The surface we are looking at is a patch on the small ubiquitin-related modifier, SUMO, where a strand runs alongside a helix and charged side chains surround a few hydrophobic ones. A nanobody covers it. Every structure and binding effect here is computed, and none is measured.

Here is the target: MSEEKPKEGVKTENDHINLKVAGQDGSVVQFKIKRHTPLSKLMKAYCERQGLSMRQIRFRFDGQPISETDTPAQLEMEDEDTIDVFQQQTGGVRGGQLPLGCSP

And here is the starting nanobody: QVQLQESGGGLVQAGESLRLSCAASGGTVSDYDMGWFRQAPGKEREFVASIDKDIGYTYAMDFVKGRFTISRDNSKNTLYLQMNSLKPEDTAVYYCAASSYVENPYDPEEYDYWGQGTQVTVSS

Modelled complex:
């Protein structure tokens, strides 16, 4: 009921949006990020929180790979949008039978 | 441009707590990525914790998680490090650091502005 934080459109208000980062195991982690901040900051924070290497996973928005220099503004992301995380395939016979999550 | 001044260090017994402060002037703390580093005699400066201005995420080394908490009070223009359950191994000079943009928070070379440091000594 306290609405002081969300939707408190104030002029000097932060320009953050909330993004969801969804793993293939069904996990979701939320981040705030300024619209003009390179998404590499979000991706690095996600990996740190999950105990992962950024080289082991890939990030996608609307099915398209996210470059580390992309910003939410450049990709026209809106509040509550979802970024999907996928395990990087390294070849071999990995069928993908298990939910692919971040793994150290 | 921004100037940083640490305070709150001192001599304490193992198991006690200290709160370090880093007062900023010439700039606003919310405009900077900020962190705490420490350096023990004869060792390299090491990362302790940081707060990212753009995503609000805090980074901390595993050996301090659960014991140290970084925070920021924008109304006082001050960064804090609450240090609980101190151990002799935490003895070091603690430095506050800031930069307008930090990509790798663990790397001291990415920080442009540094305080003079405050000594923390933890005796057994």

Numbering runs sequentially along each chain, with no antibody scheme. At the start, binder residues D33, D52 and D54 form salt bridges with target K41. In the binder's CDR2 loop, I55 rests on target I33, while Y57 spans strand and helix. Its CDR3 loop meets the helix through Y101, E103 and Y106. We compare each variant with the best design so far, initially this one.

The sequence containing D54Q and Y59I is predicted to bind more loosely. Binder D54 pairs with target K34 and K41, and binder Y59 lies against target E48. Glutamine gives up the charge and isoleucine the ring. Either loss could matter, but the variant has no reliable pose to inspect.

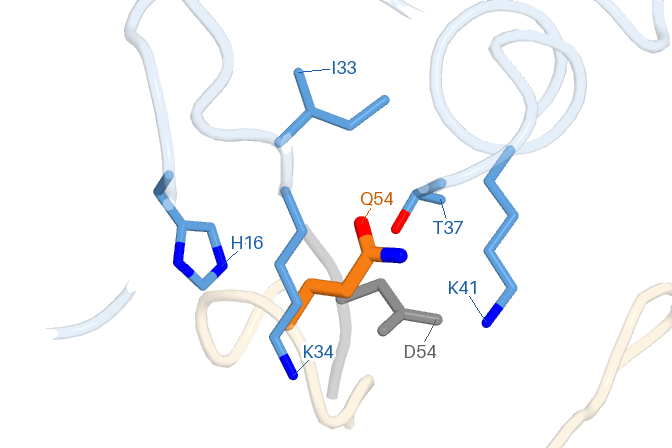
D54Q overlaid on the earlier pose, with the old side chain gray, the new one orange, and target residues including K34, T37 and K41 blue. The close-ups each come from a single predicted structure, whose polar contacts are dashed; only those that persist from model to model count as bonds in the text.

For predicted binding, the combination of D54N, I55Q and Y57H is harmful. It neutralizes the aspartate, puts a polar amide where isoleucine meets target I33, and shrinks the ring lying on target F31 and A45. The new contacts are uncertain, and we cannot divide the blame.

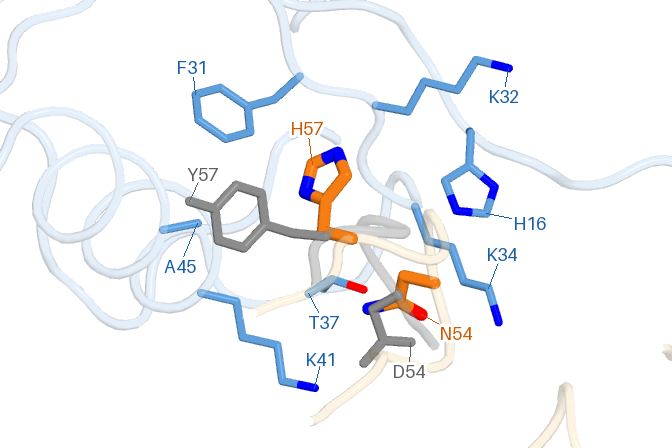
Y57H and D54N overlaid on the earlier pose, near target F31, K34, K41 and A45.

Modelling suggests that with I55D alone, the binder loses affinity. No trustworthy pose emerges, but the isoleucine it replaces sits against target I33. A carboxylate would probably have to shed water there with little in return.

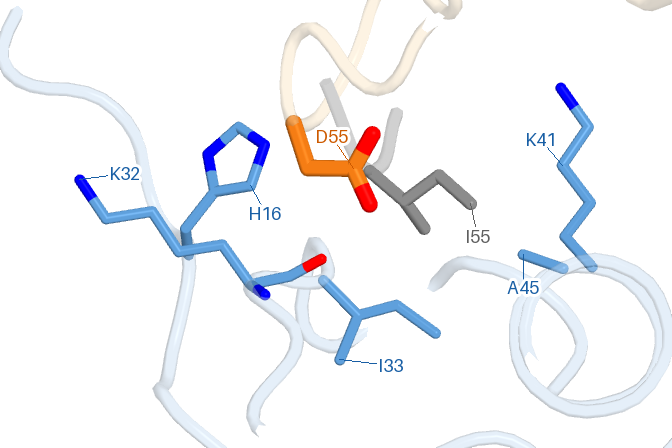
I55D overlaid on the earlier pose, near target K32, I33 and A45.

If we apply G56D, Y101D and Y106R, predicted binding goes up. Where glycine had no lasting contact, binder D56 lies against target K32 and hydrogen bonds to its backbone, including backbone to backbone. Binder R106 turns a hydrogen bond with target E48 into a salt bridge, and binder I55 now reaches target F31. Binder D101 gives up the tyrosine's packing on target P38 and K41. Better charge matching and a firmer hold on the strand may both contribute. All three edits carry forward.

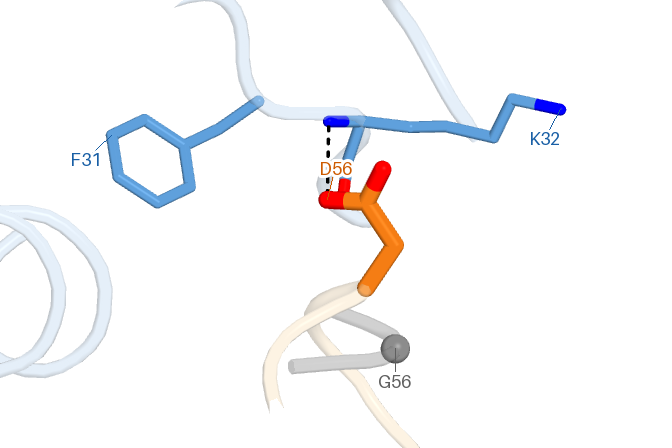
G56D beside target F31 and K32.

As a variant of that design, D54R with Y57F is predicted to be a far weaker binder. Arginine brings positive charge to where aspartate paired with target K34 and K41, so repulsion is plausible. Phenylalanine lacks the hydroxyl that presumably supplies the tyrosine's hydrogen bond to the backbone of target R49. Without a dependable pose, both explanations remain inferences.

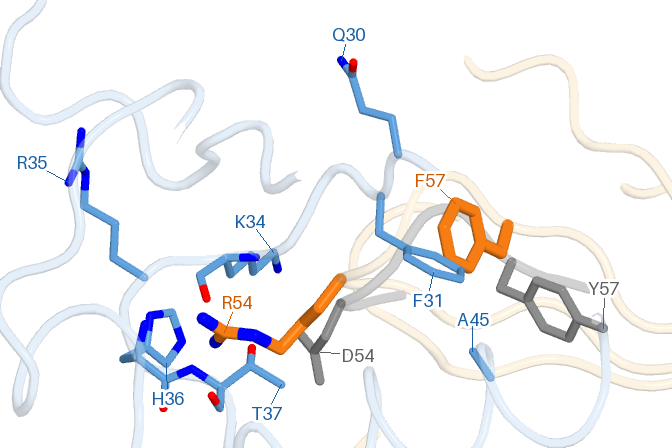
Y57F and D54R overlaid on the earlier pose, near target F31, K34, T37 and A45.

The sequence containing D52P is predicted to bind more tightly. Proline only grazes target K41, where aspartate made a salt bridge, and binder D54 loses its bridge to target K34. In exchange, binder D54 hydrogen bonds to target T37, binder Y59 hydrogen bonds to the backbone of target A45, and binder K53 no longer holds its positive charge close to target K41. Perhaps proline settles the loop into a better-fitting shape. We keep it.

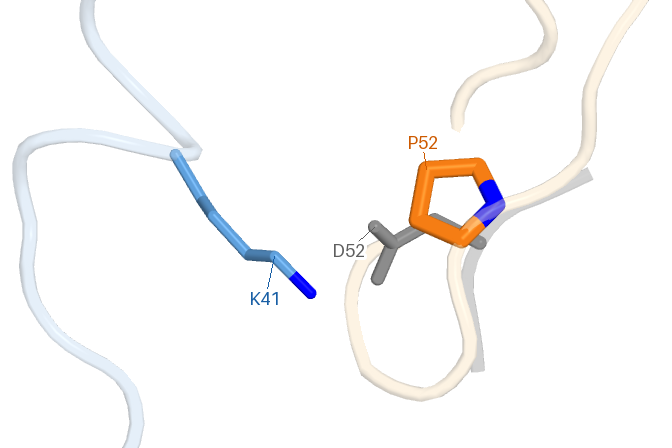
D52P beside target K41.

For modelled binding, E103G with P105Q is very harmful. Binder position 103 keeps its backbone hydrogen bond to target K44, and the glutamine just brushes target E48, where proline had no regular partner. These contacts don't explain so large a loss, though added flexibility in CDR3 might.

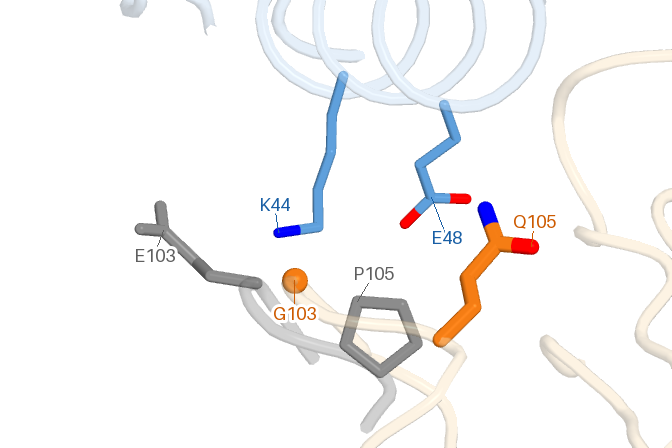
E103G and P105Q with target K44 and E48.

Modelling suggests that with D56Q, Y57L and Y59I, the binder loses much of its affinity. The original residues cover target F31 and K32 on the strand and A45, E48 and R49 on the helix. We cannot place their replacements with confidence, but leucine and isoleucine offer neither a tyrosine's flat face nor its hydroxyl.

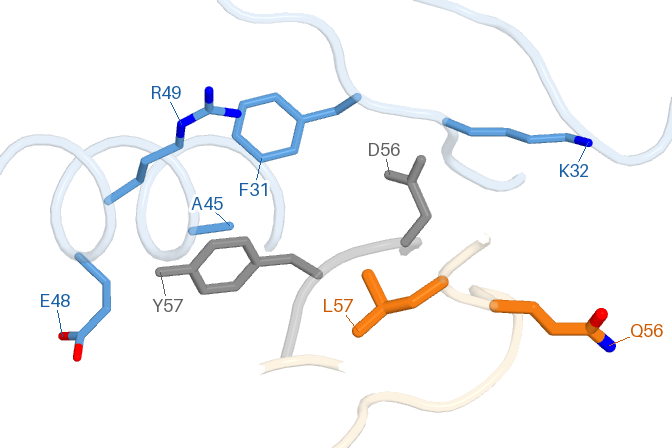
Y57L and D56Q overlaid on the earlier pose, near target F31, K32, A45, E48 and R49.

If we apply Y57K, Y59R and N104Y, predicted binding drops steeply, and the pose becomes uncertain. Both original tyrosines touch target E48, so positive charges might look attractive. But the rings also pack against target A45, a job that flexible, charged chains probably do poorly. Binder N104 has no lasting contact to lose, although its edit could still contribute.

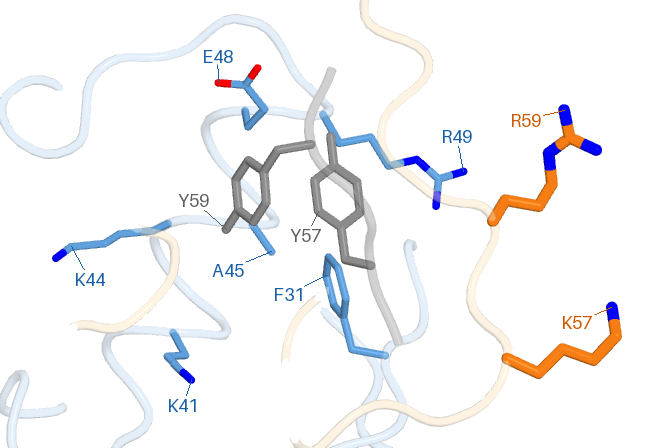
Y59R and Y57K overlaid on the earlier pose, near target F31, A45, E48 and R49.

As a variant of the best design so far, Y59F is predicted to be a far weaker binder. Only a hydroxyl is removed. The ring still lies on target E48, but loses its packing and hydrogen bond with target A45, while binder E103 loses its backbone hydrogen bond to target K44. The hydroxyl seems to help seat the binder on the helix.

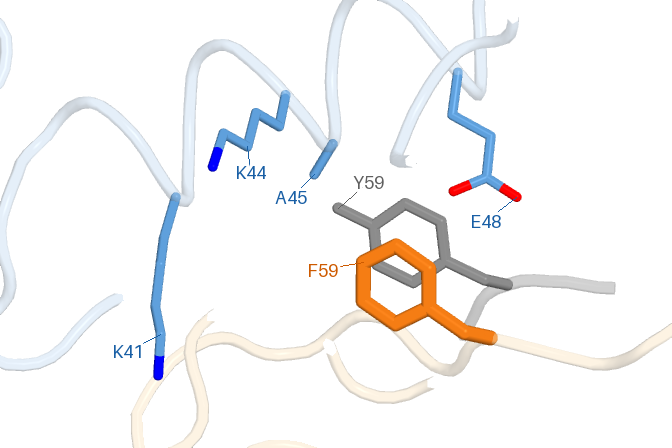
Y59F among target K41, K44, A45 and E48.

The sequence containing K53H and P105Q binds more tightly in the prediction. The binder's lysine only skimmed target K34 and K41, whereas histidine packs against K34 and hydrogen bonds to it. A mostly neutral ring plausibly suits this positive patch better. Binder Q105 adds just a glancing touch on target K41, so the contacts point to histidine, though the variant doesn't isolate it. Both edits carry forward.

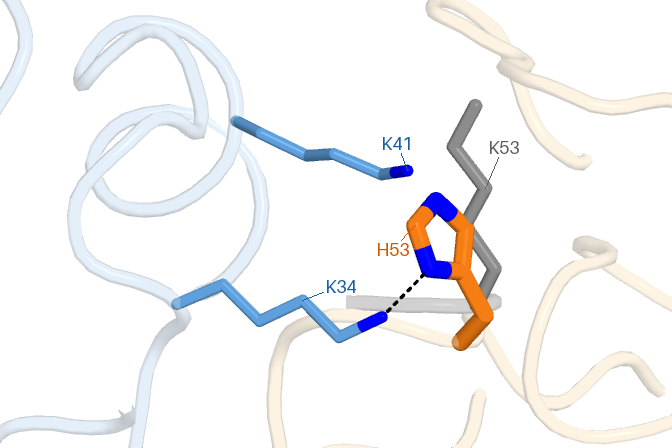
K53H beside target K34 and K41.

For predicted binding, D112A is essentially inconsequential. Neither aspartate nor alanine makes a persistent target contact from this CDR3 position, which fits the result. We stay with D112.

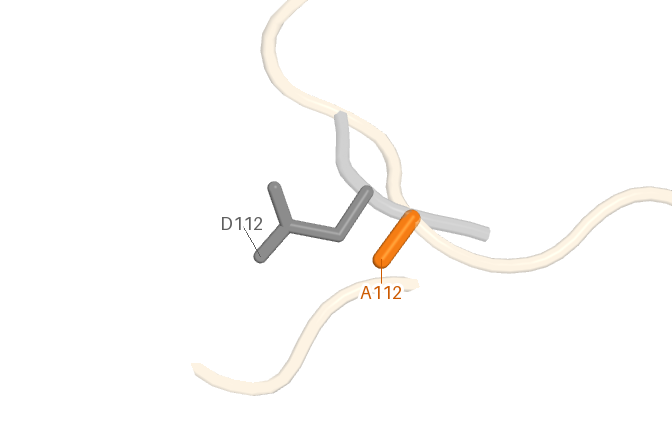
D112A, with no target residue near enough to draw.

Modelling suggests that with H53K, Q105P and P108E, the binder loses affinity. Restoring lysine gives up the histidine's hold on target K34, and restoring proline removes a faint touch on target K41. Binder position 108 has no stable contact before or after. Undoing the earlier gain could account for this, so we learn little about P108E itself.

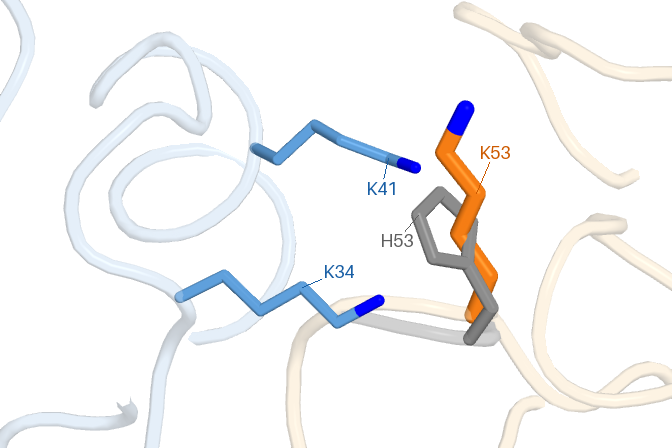
H53K beside target K34 and K41.

If we apply I55A, Y57H and E103Q, binding is expected to fall sharply. By now binder I55 nestles among target F31, I33 and L42, a space alanine is probably too small to fill. Histidine shortens the neighbouring aromatic side chain, and glutamine cannot keep the salt bridge that binder E103 now makes with target K44. No reliable pose tells us which matters most.

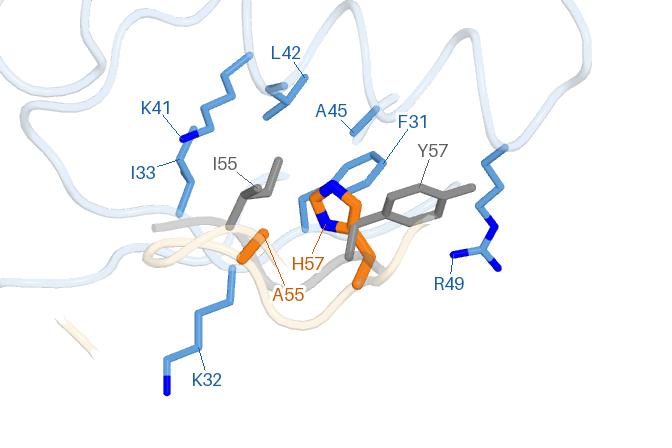
Y57H and I55A overlaid on the earlier pose, near target F31, I33, L42 and R49.

The variant with D33E, Y57L and R106W is predicted to be a far weaker binder. It lengthens the acid paired with target K41, removes the ring spanning strand and helix, and takes away the positive partner of target E48. Any of these could be costly, and the new arrangement is unresolved.

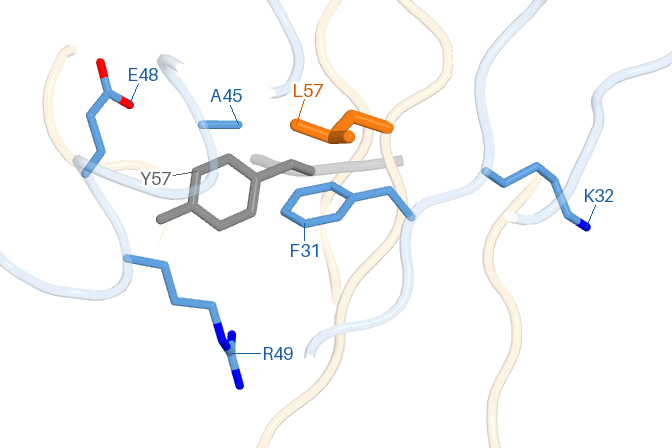
Y57L with target F31, K32, A45, E48 and R49.

The sequence containing D54Q and I55W is predicted to bind much more loosely. Binder D54 hydrogen bonds to target T37 and makes a salt bridge with target K41 that glutamine cannot reproduce. Tryptophan is hydrophobic, but may be too bulky for the space beside target F31, I33 and L42. We have no secure pose to check this against.

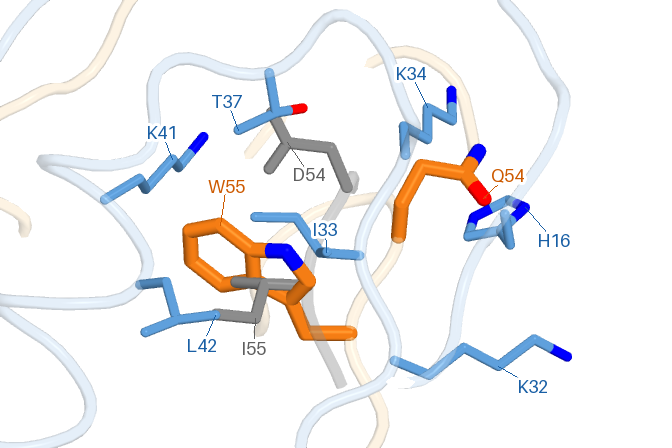
I55W and D54Q overlaid on the earlier pose, near target I33, K34, T37, K41 and L42.

For computed binding, D107E makes little difference. The edit keeps the charge and adds a methylene, and neither side chain holds on to the target. We stay with D107.

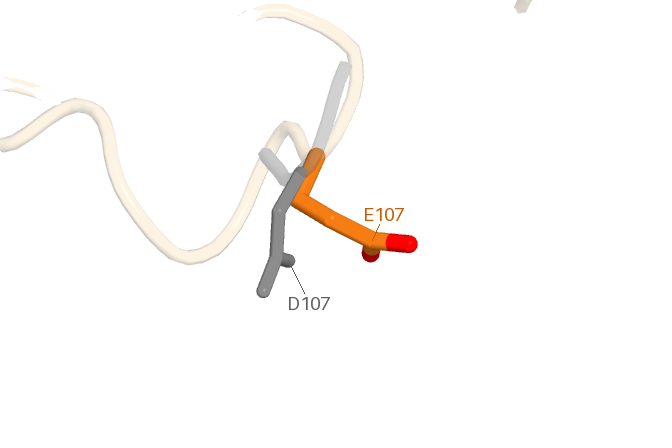
D107E, with no target residue near enough to draw.

The best design overall therefore carries D52P, K53H, G56D, Y101D, P105Q and Y106R. Its interface is modelled with confidence, and it is predicted to bind far better than the start.

Here is its sequence: QVQLQESGGGLVQAGESLRLSCAASGGTVSDYDMGWFRQAPGKEREFVASIPHDIDYTYAMDFVKGRFTISRDNSKNTLYLQMNSLKPEDTAVYYCAASSDVENQRDPEEYDYWGQGTQVTVSS

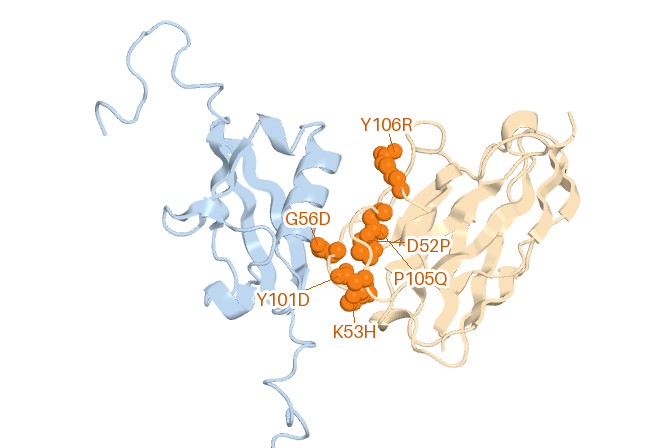
The whole final complex, with the target pale blue, the binder pale orange and side chains that differ from the start as orange spheres.

So what does this target want? The predictions favor an interface centred on CDR2. Binder position 55 suits a medium-sized hydrophobic side chain against target F31, I33 and L42. Position 57 suits a tyrosine spanning strand and helix, although it is only ever replaced alongside other edits. At 59, tyrosine is favored directly over phenylalanine, even though the final model shows only its packing on target E48. Around these, the favored binder has proline at 52, histidine at 53 against target K34, and aspartate at 56 along the backbone of target K32.

The predictions also favor matched charges. In the final model, binder D33, D54 and now D101 pair with target K41, binder E103 with target K44, and binder R106 with target E48. They argue against an acid at binder position 55 or losing the hydroxyl at 59. Less directly, through combined edits, they also argue against removing the acid at 54, greatly changing the size of 55, or replacing the tyrosine at 57.